# Fitting an antibody to the helix and tail of bS20

The site on bS20, a small ribosomal subunit protein from Gammaproteobacteria, posed a mixed chemical problem. A binder had to meet acidic, basic and hydrophobic side chains on neighbouring helices, then follow a C-terminal tail made largely of alanine, serine and glutamate, with little greasy surface to bury.

Target sequence: MANTKQAKKRVRQAEKSRQHNASYRSMMRTYIKRVVTAIEAGKATEADTAYQVALPIIDRMATRGFIHKNKAARHKSRLLARIRKLSPAESEASAA

Starting antibody Fv: VH: QVQLVQSGAEVKKPGASVKVSCKASGYTFTKYYMHWVRQAPGQGLEYMGWINARYGSTNYAQKFQGRVTMTRDTSISTVYMEVRRLRSDDTAVYYCATFAPGARVWGQGTLVTVSS VL: DIVMTQSPSSLSASVGDRVTITCRASQNIKKNLHWYQHEPGKAPKLLIYAATNLQGGVTSRFSGSGSGTDFTLTISTLQPEDFATYYCLQLHSSLYTFGGGTKVDIK

This is the structural model for those sequences.
């Protein structure tokens, strides 16, 4: 077995990495959910705003290796395709 | 202040094309849709369609499908509207407009005259 | 497409009259409607947004009411400068539509 001191260090590093990765995945899911919620509500301006915020988060997830680059591209492409189908309707009529 | 400034009047022959520009200032250009509306002499306001300034997606009223193309250049905050295969009944004043809260403004209009 | 039926198509009235213009939508559009004043040679001027809200800088002689399918623009006391054509615009569907317009002539 490896030196007990080195084995304990490796366990601490793996736990830290696991907690760190889970935090990033949870953050990405939160930002993606905000985009999807706005899309489903038909709120084009809100969906666009949420998408612009989510883009760098999704990209960072791929750059840091938390998701494969192809999955990141697929998330961005699928969200964008849905946003491009949104119209200005109702949101432009708002009193606010 | 929000402002939309359009290109100048055009005189065209039937069958030609016209491309009208609309330059936006006073707001974040990519934030809002740009709409186009025209009015022929003695007629009411006629809605033509919209372009999403950020993504370039478009939707055209059925009457204009296949003859109208809207594009944008985000680097100069400008939208373009092109009508191809012009007919005499395309003679009208063409307006660009924003309808979103905080930016409900119209361009000054561009007269396009189509005559043989 | 949502059809906006505007009435009357024209009217004549005297200075001081109360003028009422209506728009009927072919389906429920909630309050997704604007009212515009338009004079030839000028850009349309927004009067009322979201069916009932007076645009900043517009005289309080103008008011809007209604929701759903039936909408009304009212000019409480007609003035000479109110000679124009008035349009409703629906912003409910993916493509917008104008009403046919109401030309107001002052006697």
């Amino acid at each position: 077995m490896a030196n007990t001191k080195q084995a304990k260090k490796r366990v601490r590093q793996a736990e830290k990495s696991r907690q760190h990765n889970a935090s990033y995945r949870s953050m990405m899911r939160t930002y993606i959910k905000r985009v999807v919620t706005a899309i489903e509500a038909g709120k084009a301006t809100e969906a666009d705003t949420a998408y612009q915020v989510a883009l760098p988060i999704i990209d960072r997830m791929a750059t840091r290796g938390f998701i494969h680059k192809n999955k990141a591209a697929r998330h961005k492409s699928r969200l964008l395709a849905r946003i491009r189908k949104l119209s200005p309707a109702e949101s432009e009529a708002s009193a606010a | 202040q929000v402002q939309l400034v359009q290109s100048g009047a055009e005189v065209k022959k039937p069958g030609a094309s016209v491309k009208v520009s609309c330059k936006a200032s006073g707001y974040t250009f990519t934030k809002y849709y740009m709409h186009w509306v025209r009015q022929a002499p003695g007629q009411g306001l006629e809605y033509m369609g919209w372009i999403n300034a950020r993504y370039g997606s478009t939707n055209y009223a059925q009457k204009f499908q296949g003859r109208v193309t809207m594009t944008r250049d985000t680097s100069i905050s400008t939208v373009y509207m092109e009508v191809r295969r012009l007919r005499s009944d395309d003679t009208a004043v063409y307006y660009c407009a924003t309808f979103a809260p905080g930016a409900r403004v119209w361009g000054q209009g561009t007269l396009v005259t189509v005559s043989s | 497409d949502i059809v906006m039926t505007q009435s009357p198509s024209s009217l004549s009235a005297s200075v001081g009259d109360r003028v009422t213009i209506t728009c009927r939508a072919s389906q429920n559009i909630k309050k997704n409607l604007h009212w515009y004043q338009h004079e030839p040679g000028k850009a349309p001027k927004l009067l009322i947004y979201a069916a009932t809200n007076l645009q900043g800088g517009v005289t309080s002689r103008f008011s809007g009411s209604g929701s759903g399918t039936d909408f009304t623009l009212t000019i409480s006391t007609l003035q000479p400068e109110d000679f124009a054509t008035y349009y409703c615009l629906q912003l409910h569907s993916s493509l917008y539509t104008f009403g046919g317009g109401t030309k107001v002539d002052i006697k």

Structures and binding outcomes alike came from computation, not measurement. Numbering ran sequentially along each chain, without an antibody scheme. A script made each design by swapping residues in the template, the best design so far.

## The start of the tail and its glutamates

Regarding the target, the heavy Y33L + light N53Y design was predicted to be a far worse binder than the template. Heavy Y33 had rested against target A44, S87 and P88 and hydrogen-bonded to the L86 backbone, while light N53 had only grazed target A95. The variant could not be placed reliably. Losing the well-connected ring seemed the likelier cause, though the swaps were not separated.

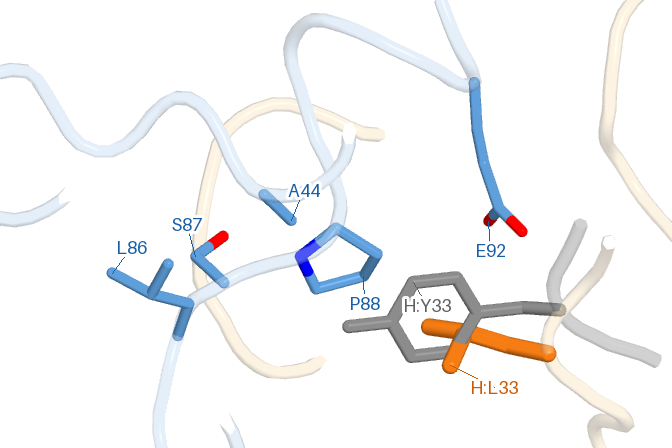
Heavy Y33L, with the old side chain in gray, the new in orange, and target A44, L86, S87 and P88 in blue. Only one of the repeated predictions is pictured each time, with dashes for its possible hydrogen bonds; the text goes by what most predictions agree on, which may be fewer bonds.

The light N32Y design looked like a better binder in the prediction and became the template. Both side chains at this CDR-L1 position lay against target E90 and A93, and elsewhere light Y96 lost its packing against target P88. The contacts alone did not explain the gain; perhaps the broad ring covered the same patch more fully.

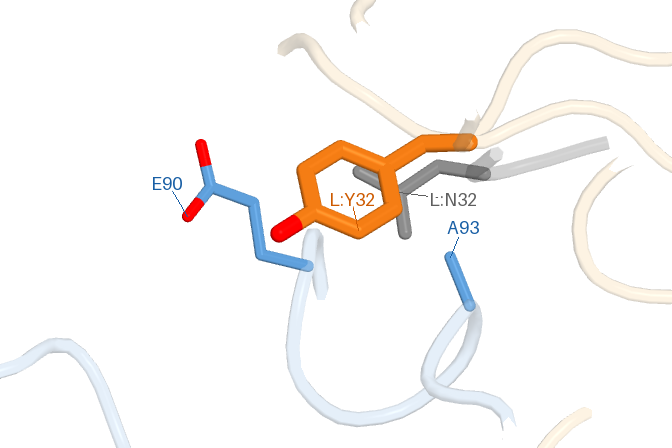
Light N32Y beside target E90 and A93.

Predicted affinity after light L91W + H92F turned out lower. In CDR-L3, tryptophan met target E92 and A93 as leucine had, and light position 92 stayed marginal. Heavy P101 gained target A95 and light Y96 regained target P88, but heavy F99 came off target E92. The added bulk may have shifted how the tail sat between the chains.

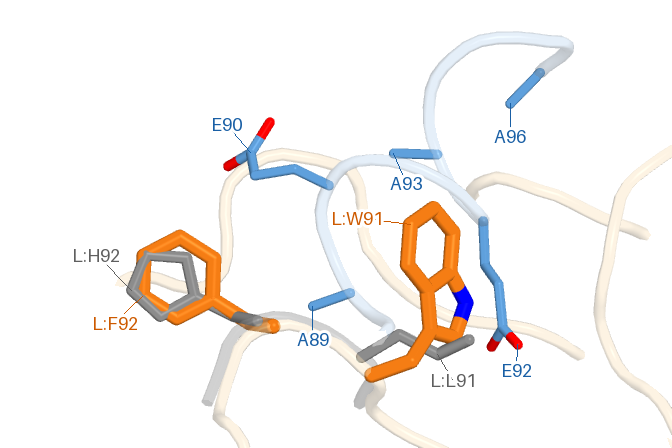
Light L91W + H92F near target A89, E90, E92 and A93.

## The helical face and the tail's tip

With heavy Y55K, binding was expected to be far poorer. This CDR-H2 tyrosine had hydrogen-bonded to target D48 and Q52, nestled against D48, L80, I83 and R84, and made a backbone hydrogen bond to R84. No dependable complex emerged with lysine. Although it could in principle pair with target D48, a flexible cation apparently could not replace a ring that served polar and hydrophobic neighbours together.

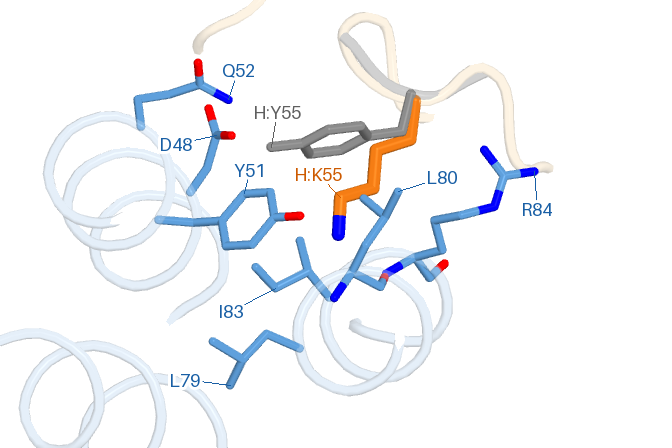
Heavy Y55K laid onto the template's pose, among target D48, Q52, L80, I83 and R84.

Against the target, heavy R54L + light A50W was modelled as a much worse binder. Heavy R54 had formed a salt bridge with target D48 and leaned on Q52, while light A50 had sat against target A95. The new binding geometry was uncertain, so the lost charge pair, crowding at the tail, or both could have been responsible.

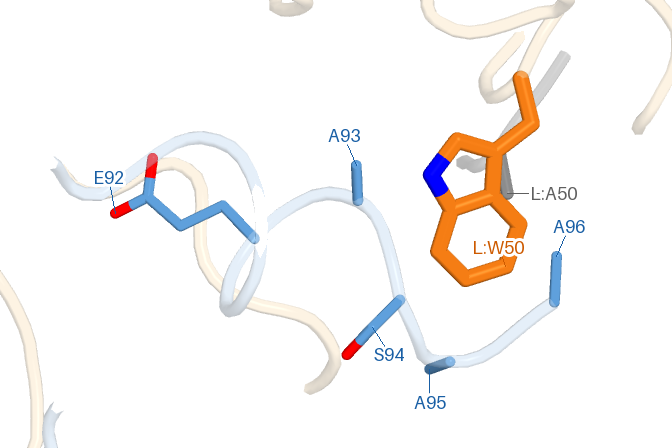
Light A50W beside target A93, S94, A95 and A96.

The heavy T30S + P101I design looked like a weaker binder than the template in the model. Serine gave up threonine's faint contact with target D48. In CDR-H3, proline had pressed against target E92, whereas isoleucine met S94. Proline's rigidity may have helped shape that loop, but its effect was not isolated.

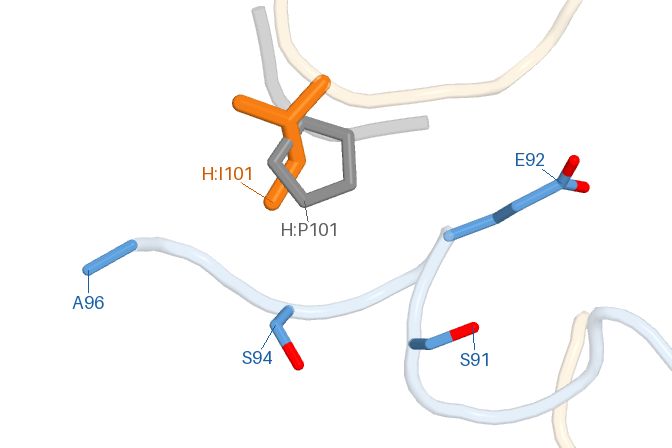
Heavy P101I near target E92 and S94.

Computed affinity following heavy Y33R + light Y49M came out far lower. The heavy tyrosine had covered target A44, S87 and P88, and the light framework tyrosine had supported target A95. No trustworthy arrangement remained to inspect. Arginine plausibly suited the uncharged patch poorly, though both aromatic surfaces had gone at once.

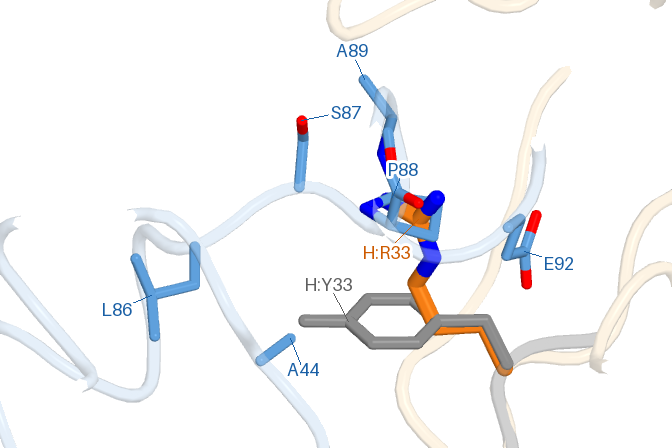
Heavy Y33R overlaid on the template's pose, with target A44, L86, S87 and P88.

Once heavy Y55D + light L91V was made, binding was predicted to be much poorer. Heavy Y55 had spanned the target's helices and light L91 had touched target E92 and A93; the variant found no convincing placement. Aspartate was probably too short for that span and may have repelled target D48. Valine's share stayed unknown.

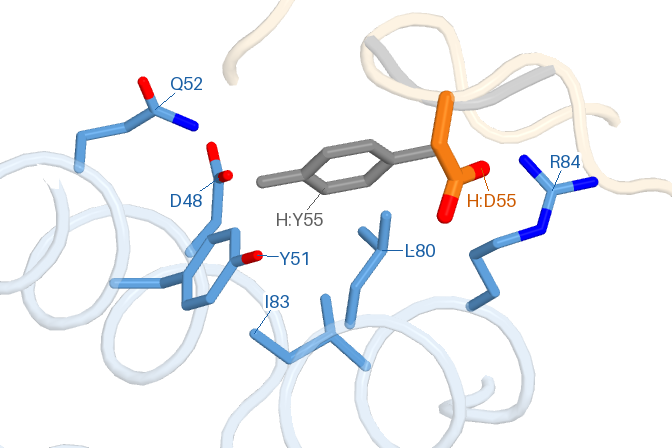
Heavy Y55D set onto the template's pose, near target D48, Q52, L80 and R84.

## The acidic stretch of the tail

For this target, light Y32E + L91F was a worse predicted binder than the template. Where tyrosine had covered target E90 and A93, glutamate put a negative charge close to E90. Phenylalanine kept leucine's contact with target A93 but lost E92. Repulsion and poorer packing were both reasonable explanations.

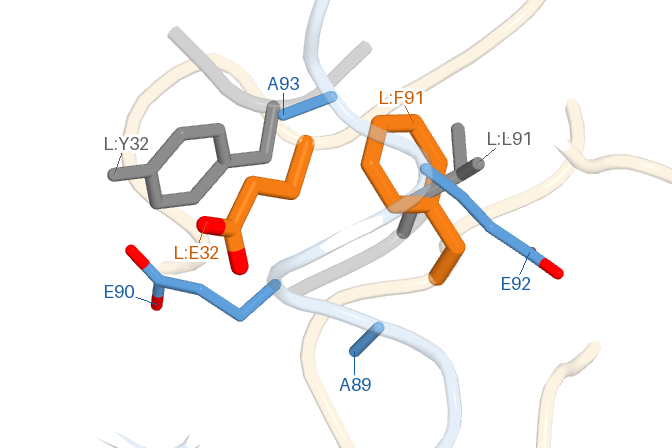
Light Y32E + L91F facing target E90, E92 and A93.

The light S93N + Y96D design looked, by computation, like a far worse binder. Light S93 had merely brushed target A89, but light Y96 had lain against it and hydrogen-bonded to its backbone and to target E92. The prediction did not settle on a reliable complex. Trading those bonds for an acid near a glutamate was the more plausible culprit.

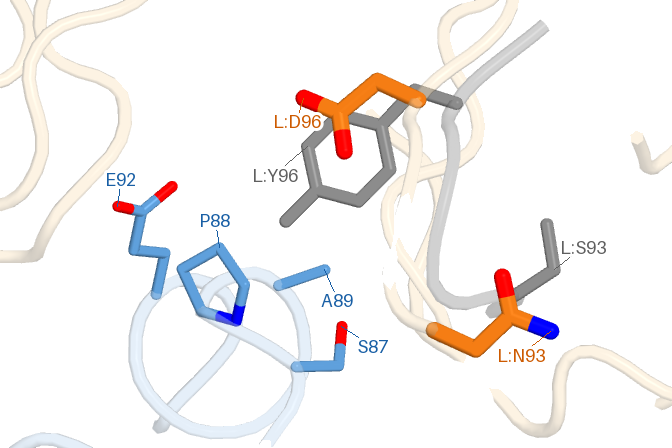
Light S93N + Y96D near target P88, A89 and E92.

Modelled affinity after heavy F99R + light Y96R turned out lower. Heavy R99 kept phenylalanine's contact with target E92 and added A95 and a hydrogen bond to the A96 backbone. Light R96 formed a salt bridge with target E92 but let go of A89. Other contacts slid toward the tail's tip, and heavy P101 left target E92. The new salt bridge may not have repaid the cost of burying two cations and removing two rings.

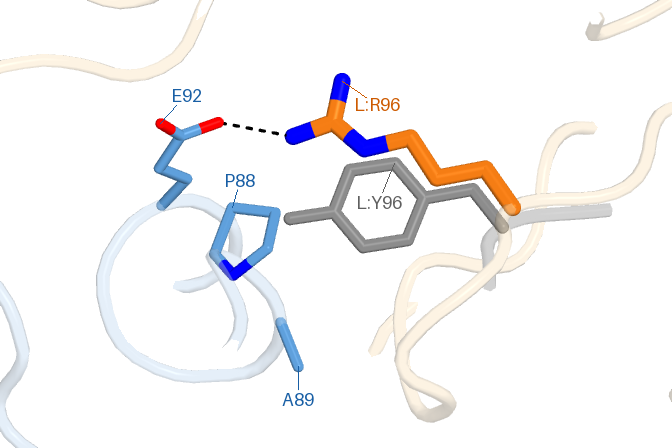
Light Y96R with target P88, A89 and E92.

## The proline patch and neighbouring helices

With heavy Y32G + Y33H, binding was expected to be comparable, and the template stayed unchanged. Heavy position 32 had no lasting target contact before or after. Histidine still met target P88 but dropped A44, S87 and the L86 hydrogen bond, while heavy W50 lost target S87. This suggested that a flat ring against the proline mattered more than tyrosine's other contacts.

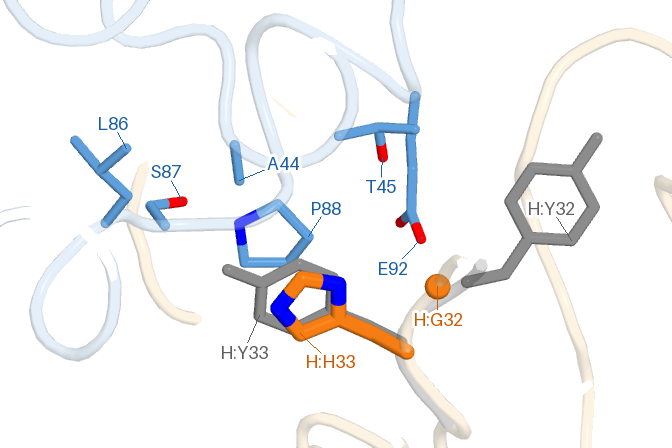
Heavy Y32G + Y33H beside target A44, T45, S87 and P88.

Toward the target, heavy Y55R + light Y96F was computed to be a far worse binder. The swaps removed the ring that had linked target D48, Q52 and L80, along with the hydroxyl that had bonded to target A89 and E92. No credible docking resulted. The outcome echoed the other heavy Y55 replacements, so the light hydroxyl's own value remained unresolved.

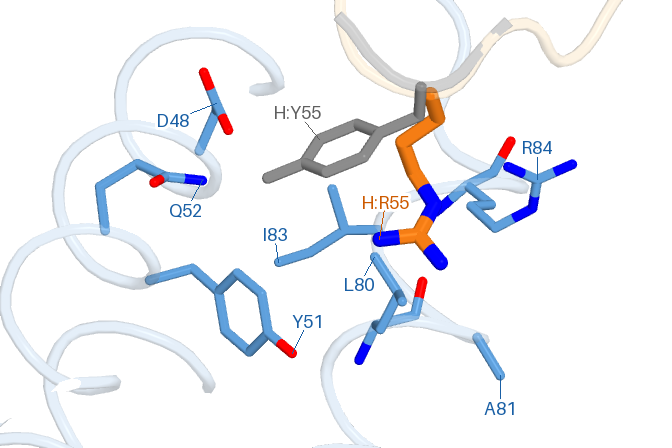
Heavy Y55R laid onto the template's pose, among target D48, Q52, L80 and R84.

The heavy Y33F + A100I design looked like a better binder in the model, and both swaps entered the template. Phenylalanine retained target A44, S87 and P88 without the L86 hydrogen bond. Isoleucine lost alanine's glancing contact with target E92, and heavy R104 lost its bond to that residue's backbone. The hydroxyl thus appeared dispensable, but the contacts explained neither the gain nor which swap produced it.

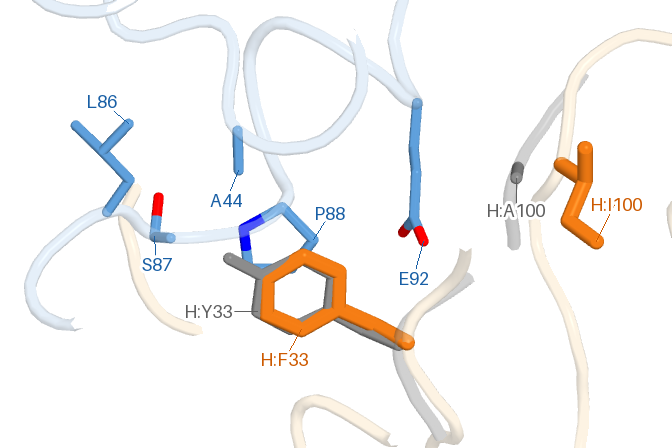
Heavy Y33F + A100I with target A44, S87, P88 and E92.

Predicted affinity following heavy S57D + light H92G came out higher, and both swaps were kept. Serine had hydrogen-bonded to the backbone of target R84; aspartate lay against that arginine and formed a salt bridge. Glycine shed histidine's slight contact with target A89. Light Y32 gained a hydrogen bond to target E90 and light L91 gained packing against target E92, while heavy F33 lost target S87 and heavy Y55 lost target I83. The charge pair was an appealing explanation, although extra room in CDR-L3 could also have helped.

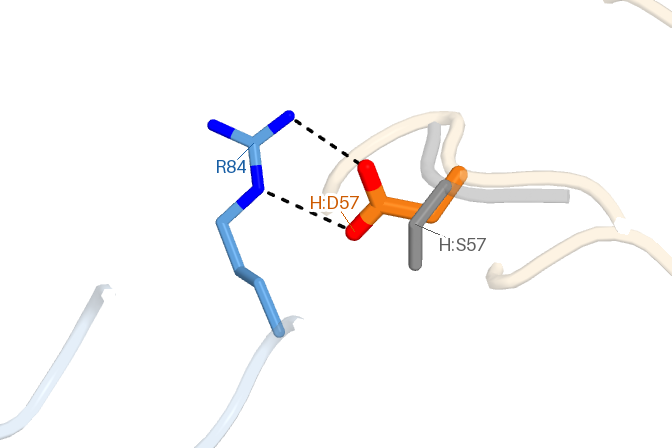
Heavy S57D beside target R84.

## The whole interface

The best design carried heavy Y33F + S57D + A100I and light N32Y + H92G. It was predicted to bind far better than the starting antibody, with a confidently modelled interface.

Final sequence: VH: QVQLVQSGAEVKKPGASVKVSCKASGYTFTKYFMHWVRQAPGQGLEYMGWINARYGDTNYAQKFQGRVTMTRDTSISTVYMEVRRLRSDDTAVYYCATFIPGARVWGQGTLVTVSS VL: DIVMTQSPSSLSASVGDRVTITCRASQNIKKYLHWYQHEPGKAPKLLIYAATNLQGGVTSRFSGSGSGTDFTLTISTLQPEDFATYYCLQLGSSLYTFGGGTKVDIK

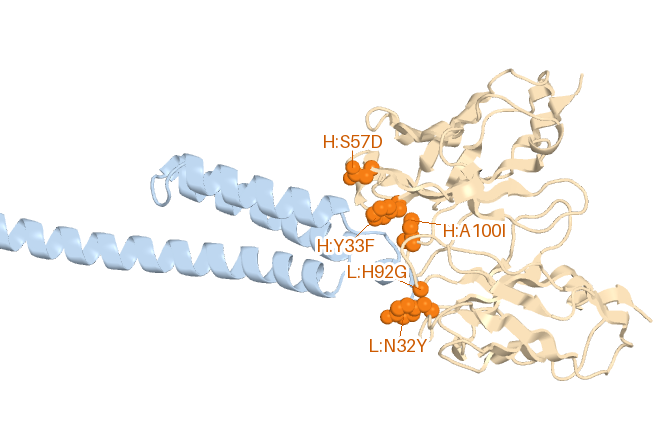
The final complex, with the target in pale blue, the binder in pale orange and side chains changed from the start as orange spheres.

On the helices, the predictions favored tyrosine at heavy 55, flanked by complementary charges: heavy R54 for target D48 and heavy D57 for target R84. At target P88 they favored a ring at heavy 33, hydroxyl optional, alongside heavy W50. Along the tail they favored light Y32 over target E90 and A93, the only gain traced to a single swap. Target E92 was best accommodated by packing from heavy F99 and light L91, with hydrogen bonds from heavy H35 and light Y96.

The predictions argued against a charged residue at heavy 55. Less certainly, because those swaps came in pairs, they also disfavored losing the ring at heavy 33, replacing heavy P101, resizing light L91 and placing acids beside the tail's glutamates. Even opposite charges fared poorly where they displaced aromatic residues, so the favored binder kept its rings against the target and made its salt bridges beside them.